# Reshaping a two-helix minibinder against NifU

Target, nitrogen fixation protein NifU from Mesotoga (possibly one domain of it): MNFEQLYSDFIMFHFKNNTHRGRLENSTHTVEGSNTSCGDSITLYLIIGRGVVNAIGFEGEGCAISQASAAVMAEILEGKSLEEAAVTIVNFEKMIAGEEYDGSKIGDAAFFEGLKEHPMRAKCAILPWKTAAKVLVSKQQKKTGA

Starting binder, 63 residues: SARRRRRDRRRQLRQFRALERLVKRVRSLLRSPDGLTAAELQGYDDEFTRRRAALLADIRASQ

Computed backbone of the complex, before any changes:
């Protein structure tokens, strides 16, 4: 029995079978991020209205881990208030950094916890979340841990 | 359709969660004072293998 095998299947599932890849026609925010360590890049398209993350789309170049992470992030954040989205992003960042975090806030993204032991893979997984944080997380929320 | 795809994904994610619970349970049992016998560990490995194969087939069929 091998947790790495289940983990790999989870990544490939989200890489191949997601509904969030693609540009959004009426996005209110477009934000880019890149990971210089492995050359991954991502563009997020957000529709934010009335204090809610109404839709997330993404386009990406790079490894399956960053794109699967973006798909998981999009599923979790869609429909959340801006406050809830910020809390979720901050908790994911804590988890990857090996800090104490609230697992109830991050849903299926908890599958990426094992990557805290694999720095290169962790950088791939965190990329979409760091990119979203540019729009969804204030400096005050970053300091307080949301 | 989008509705069917959402139902398929929810079902498949539940199966991922069930497999994760199985792995975590076995890891906990291996760390316990009594551990697991070889037969018990083989039984859990067989269950994992069967459920993983079914999940992958479900994913393939829902494309």
């Amino acid at each position: 029995m091998n947790f790495e095998q289940l983990y790999s299947d989870f990544i490939m599932f989200h890489f191949k079978n997601n509904t969030h890849r693609g540009r959004l026609e009426n996005s209110t925010h477009t934000v880019e991020g890149s990971n210089t360590s492995c050359g991954d890049s991502i563009t997020l398209y957000l529709i934010i209205g009335r204090g809610v993350v109404n839709a997330i789309g993404f386009e990406g170049e790079g490894c399956a881990i960053s794109q699967a992470s973006a798909a998981v992030m999009a599923e979790i954040l869609e429909g959340k208030s801006l406050e809830e989205a910020a809390v979720t992003i901050v908790n994911f960042e804590k988890m990857i950094a090996g800090e104490e975090y609230d697992g109830s806030k991050i849903g299926d993204a908890a599958f990426f916890e094992g990557l805290k032991e694999h720095p290169m893979r962790a950088k791939c997984a965190i990329l979409p979340w760091k990119t979203a944080a540019k729009v969804l997380v204030s400096k005050q929320q970053k300091k307080t841990g949301a | 359709s989008a509705r069917r795809r959402r139902r398929d994904r929810r079902r498949q994610l539940r199966q991922f969660r069930a497999l994760e619970r199985l792995v975590k349970r076995v890891r906990s049992l291996l760390r316990s004072p009594d551990g697991l016998t070889a037969a018990e560990l083989q039984g859990y490995d067989d269950e994992f293998t069967r459920r993983r194969a079914a999940l992958l087939a479900d994913i393939r069929a829902s494309q």

Let's begin with the site. The target offered a hydrophobic stretch made of M1, F3, L6, F10, F13 and F111, bordered by acidic residues. The binder's first helix laid F16 across it, while R9 and R17 paired with target E75 and D108. The second helix added F48 against target M1 and L6, and R52 against target D9. All structures and outcomes here were computed, not measured in a laboratory.

Each mutant was compared with the best design up to that point, which I'll call the parent sequence.

## Q12->I

Our first mutant, Q12->I, gave a large predicted gain and became the parent sequence. Both side chains rested on target F13, but nonpolar isoleucine probably suited that ring better than an amide did. Distant contacts around target M1 and F3 also shifted.

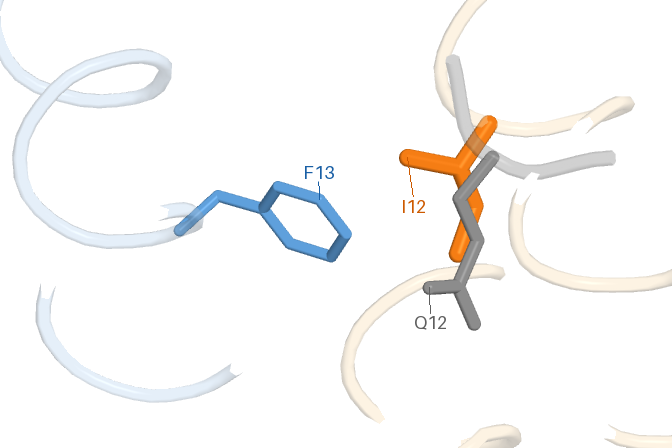
Q12->I beside target F13, with the old side chain gray, the new one orange and target residues blue. The close-ups each come from a single predicted structure, whose polar contacts are dashed; the text counts only contacts that most of the models share.

## F16->M

F16->M produced a predicted loss. Phenylalanine had spanned target L6, D9, F10, F13 and F111, whereas methionine reached only F10 and F13. A flexible chain apparently covered this aromatic patch less well than a broad ring.

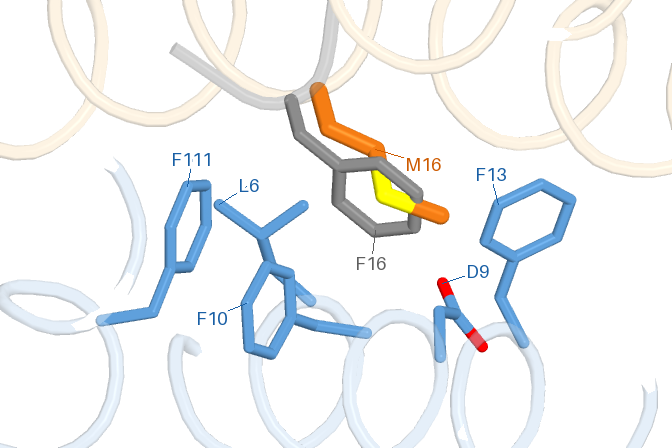
F16->M among target L6, D9, F10, F13 and F111.

## V23->A

Farther along the first helix, V23->A brought a large predicted loss. Alanine still touched target F3, but binder V26 left that ring and the contacts around target M1 rearranged. Valine's extra bulk may have supported the surrounding packing.

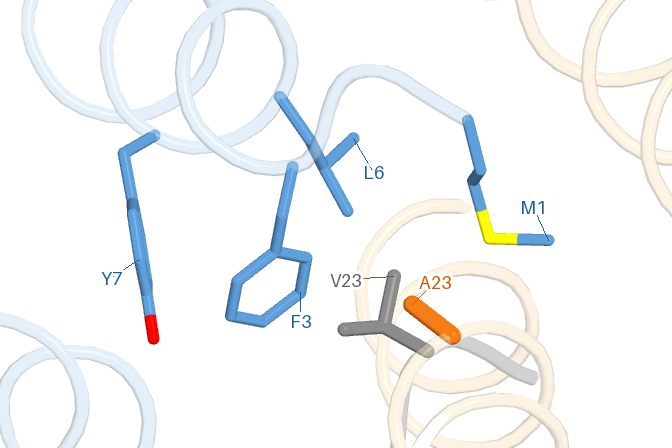
V23->A with target M1, F3, L6 and Y7.

## I12->F

With I12->F, the predicted loss was large. Isoleucine had sat against target F13, but this mutant could not be placed reliably, leaving no new contacts to read. Hydrophobicity alone seemed insufficient here, and the ring may have been too bulky.

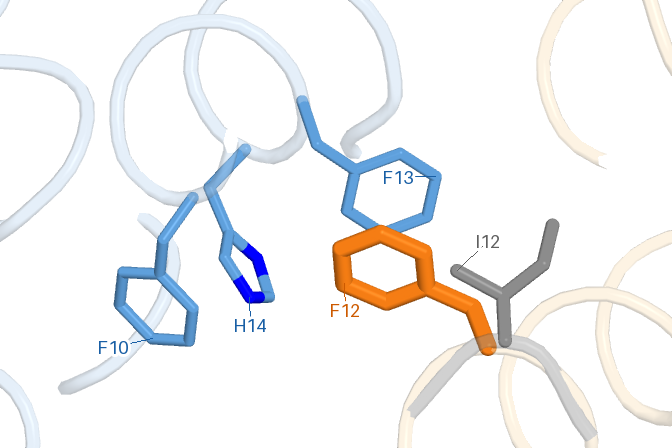
I12->F, overlaid on the parent's pose, near target F10, F13 and H14.

## D45->V

On the second helix, D45->V caused a large predicted loss. Aspartate had lain against target M1, and with valine no dependable binding arrangement emerged. Removing a polar group may have mattered, though the contacts could not establish that.

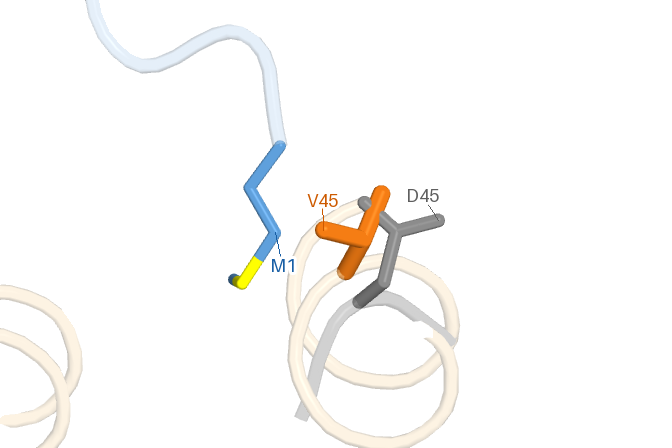
D45->V, superimposed on the parent's pose, beside target M1.

## R9->H

The replacement R9->H led to a predicted loss. Histidine stayed on target F13 but gave up the hydrogen bond to the target's N17 backbone and the salt bridge with its E75. Shorter and mostly uncharged, it presumably could not do all of arginine's jobs.

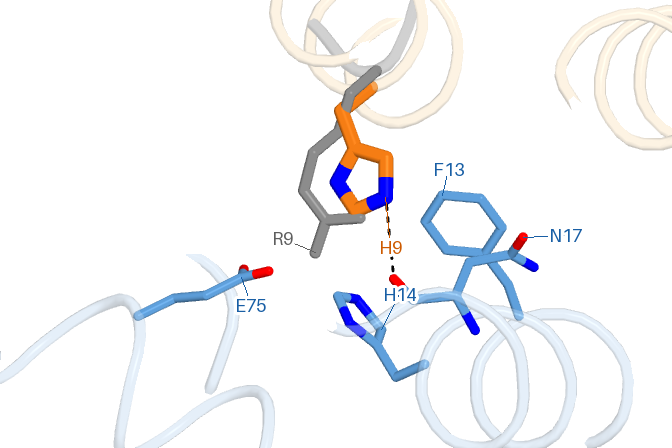
R9->H with target F13, H14, N17 and E75.

## R9->F/L56->Y/I59->P

Together, R9->F/L56->Y/I59->P gave a large predicted loss, with no trustworthy placement. In the parent sequence, L56 had touched target D9, and I59 target F13. Phenylalanine could not supply R9's polar bonds, and proline may have disturbed the second helix, but no replacement could be blamed individually.

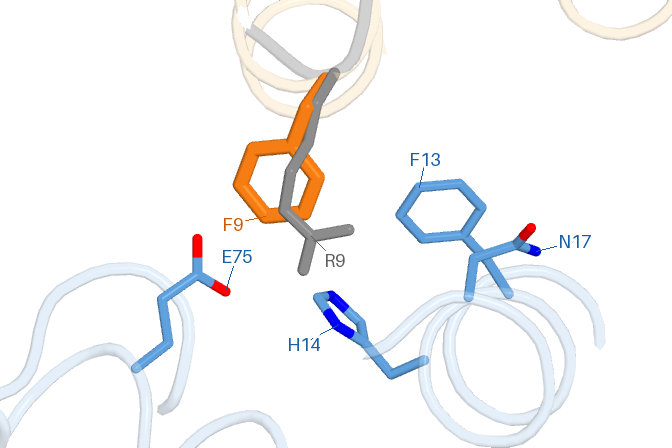
R9->F, laid onto the parent's pose, near target F13, H14, N17 and E75.

## L13->Q

A large predicted loss followed L13->Q. Leucine had only grazed target F13, H14, E75 and D108, yet the glutamine mutant's position on the target was uncertain. Such light contacts did not explain so big an effect.

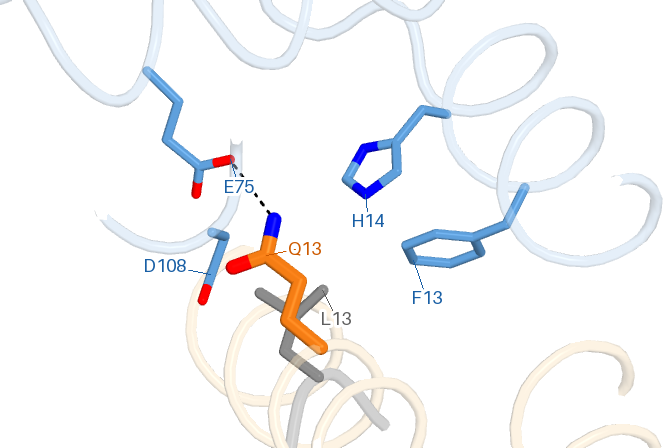
L13->Q near target F13, H14, E75 and D108.

## E20->R

Reversing a charge with E20->R yielded a predicted gain, and the replacement was kept. Glutamate had simply leaned on target F111. Arginine retained that contact, touched target A110, hydrogen-bonded to its backbone and formed a salt bridge with target E113. A long cation plausibly suited this acidic edge.

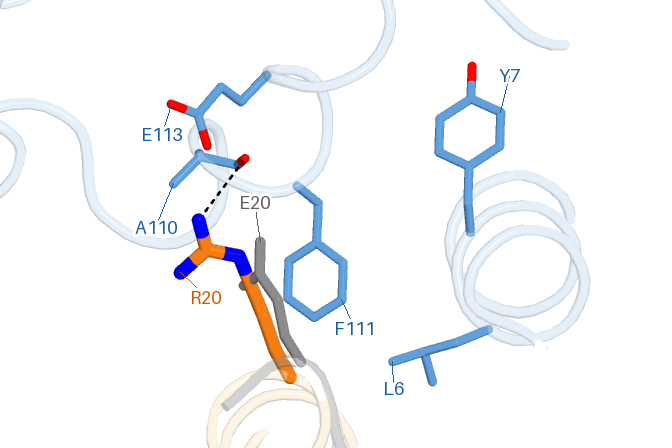
E20->R with target A110, F111 and E113.

## V23->L

V23->L left the prediction essentially unchanged, so the parent sequence stayed. Valine had contacted target M1 and F3; leucine added N2 and L6, and binder K24 met target F3. Notice that a wider footprint did not by itself improve the design.

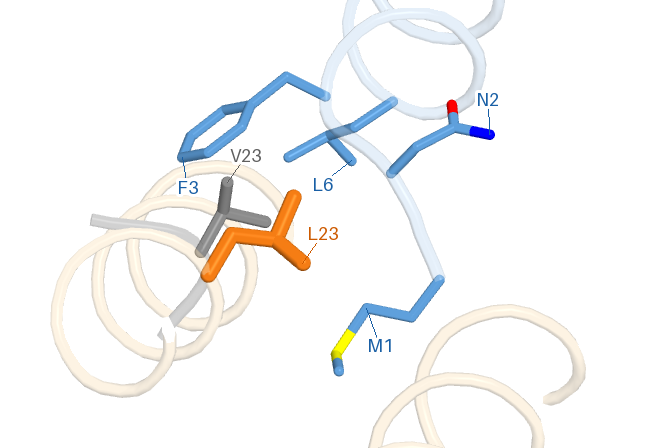
V23->L against target M1, N2, F3 and L6.

## R17->Q

For R17->Q, the result was a large predicted loss. Arginine had both packed against target D108 and formed a salt bridge with it, while glutamine offered only a hydrogen bond. That suggested the charge pairing mattered.

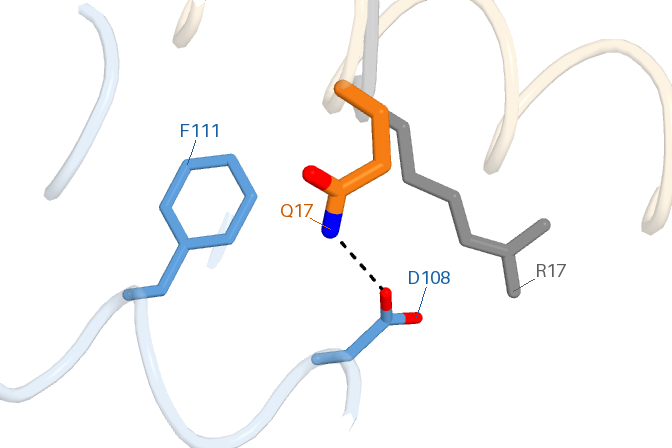
R17->Q beside target D108 and F111.

## V23->L/R27->E/L30->Q

The combination V23->L/R27->E/L30->Q delivered a predicted gain and became the parent sequence. L23 again covered target M1, N2, F3 and L6. E27 only brushed target F3, where arginine had packed, and position 30 made no lasting contact before or after. Meanwhile, binder K24 reached target F3 and paired with target E113. Since V23->L alone had been neutral, one or both of its companions probably contributed.

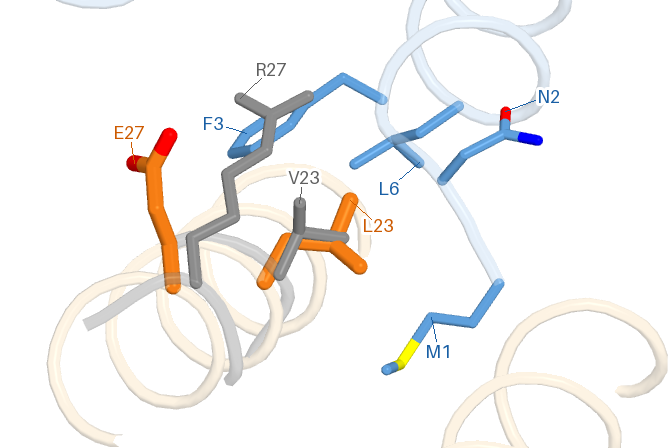
V23->L and R27->E with target M1, N2, F3 and L6.

## L23->Y/K24->R/F48->W

L23->Y/K24->R/F48->W made no appreciable predicted difference and was not kept. Tyrosine gave up target N2 and L6, while tryptophan added target N2 and F3. R24 held the bridge to target E113 but left F3, and binder R20 lost its hydrogen bond to target A110. These exchanges may have cancelled out.

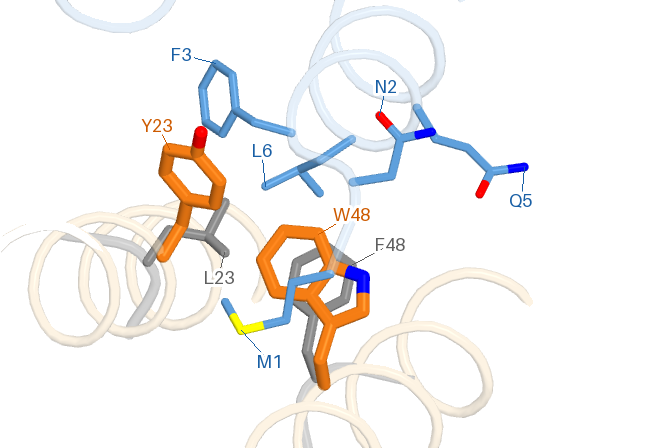
F48->W and L23->Y among target M1, N2, F3, Q5 and L6.

## L19->I

The prediction held level with L19->I, and leucine stayed. Both isomers touched target L6, although binder L23 slipped off target N2. Either branching pattern seemed adequate for this small hydrophobic contact.

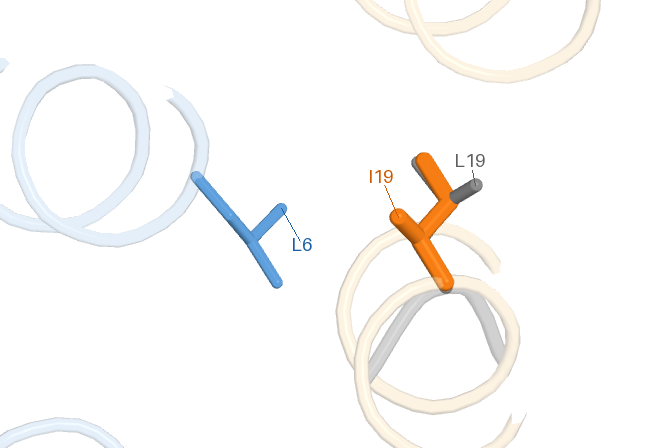
L19->I beside target L6.

## D45->T

D45->T was neutral in the prediction and was not adopted. Threonine remained against target M1 without aspartate's hydrogen bond to the backbone, so neither that bond nor the charge looked essential. The contrast with similarly shaped valine pointed to polarity, though valine was tested in an earlier parent sequence.

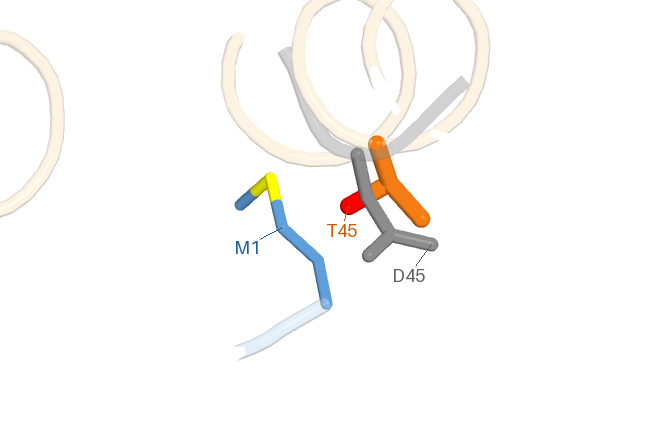
D45->T next to target M1.

## L13->K

Neither a predicted gain nor a loss came from L13->K, so leucine remained. Lysine traded packing against target F13 for a salt bridge with target E75, and binder R17 packed less against target D108. Perhaps the new charge pair compensated in a way glutamine could not.

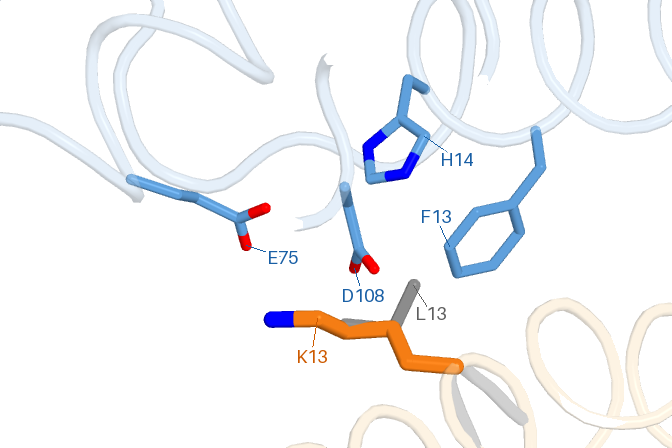
L13->K with target F13, H14, E75 and D108.

## I12->M/L13->I/F16->M

The mutant I12->M/L13->I/F16->M showed a predicted loss. Binder positions 12 and 13 still met target F13, and M16 kept all of phenylalanine's partners except target D9. The outcome agreed with F16->M alone, although the three effects could not be separated here.

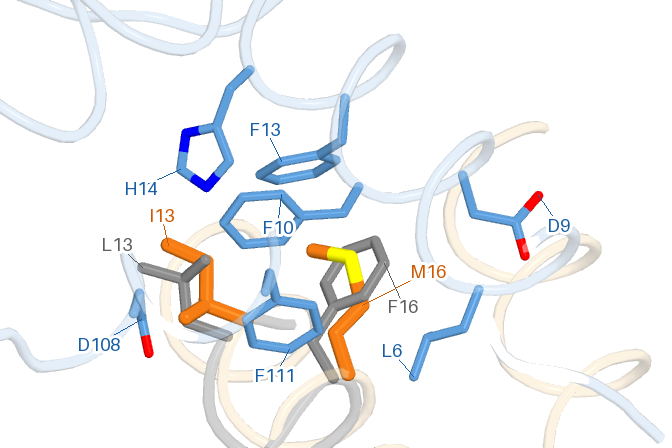
F16->M and L13->I among target L6, D9, F10, F13 and F111.

## E27->A

Trimming a side chain with E27->A changed little in the prediction, and the parent sequence stood. Glutamate had hardly reached target F3, and alanine made no persistent contact. The negative charge therefore appeared dispensable.

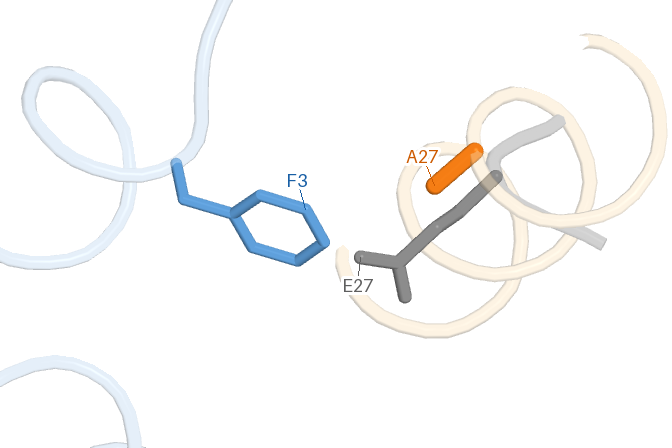
E27->A near target F3.

## R20->F/E27->Y/L56->Y

R20->F/E27->Y/L56->Y resulted in a large predicted loss. F20 nestled against target L6, Y7, F10 and F111, but arginine's bonds to target A110 and E113 vanished, and binder F16 lost target F111. Y27 found no stable partner, and Y56 only skimmed target D9. Lost polar bonds and aromatic crowding were plausible causes, though neither was isolated.

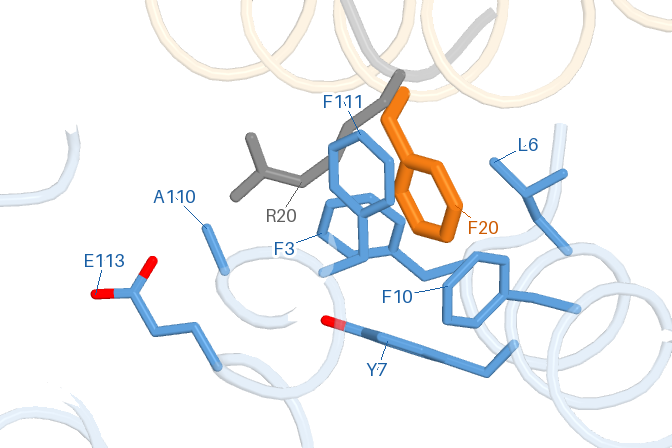
R20->F with target L6, Y7, F10, A110, F111 and E113.

## Q12->I/E20->R/V23->L/R27->E/L30->Q

The best design overall carried these five replacements. It showed a large predicted gain over the start, with a confidently modelled interface.

Final binder: SARRRRRDRRRILRQFRALRRLLKRVESLQRSPDGLTAAELQGYDDEFTRRRAALLADIRASQ

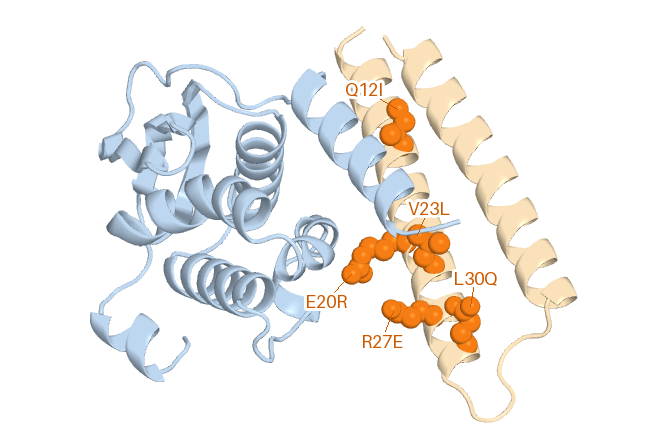
The whole final complex, with the target pale blue, the binder pale orange and side chains that differ from the start as orange spheres.

So what did this target want from a binder? At the centre, the predictions favored well-fitted hydrophobic side chains: phenylalanine at binder position 16, isoleucine at 12 against target F13, and leucine or isoleucine at 19. Position 23 did well with valine or leucine against target F3, with binder F48 covering target M1 and L6.

Around that centre, they favored long, positive side chains facing the target's acids. Binder R9 paired with target E75, R17 with D108, and R20 and K24 with E113. Binder R52 also paired with target D9, but was never varied. There was more freedom at binder position 13 (leucine or lysine), 27 (glutamate or alanine) and 45 (aspartate or threonine).

The predictions argued against giving up the binder's arginines at 9, 17 or 20, and against phenylalanine at 12, glutamine at 13, methionine at 16, alanine at 23 or valine at 45. They favored a snug hydrophobic centre with its bordering salt bridges intact.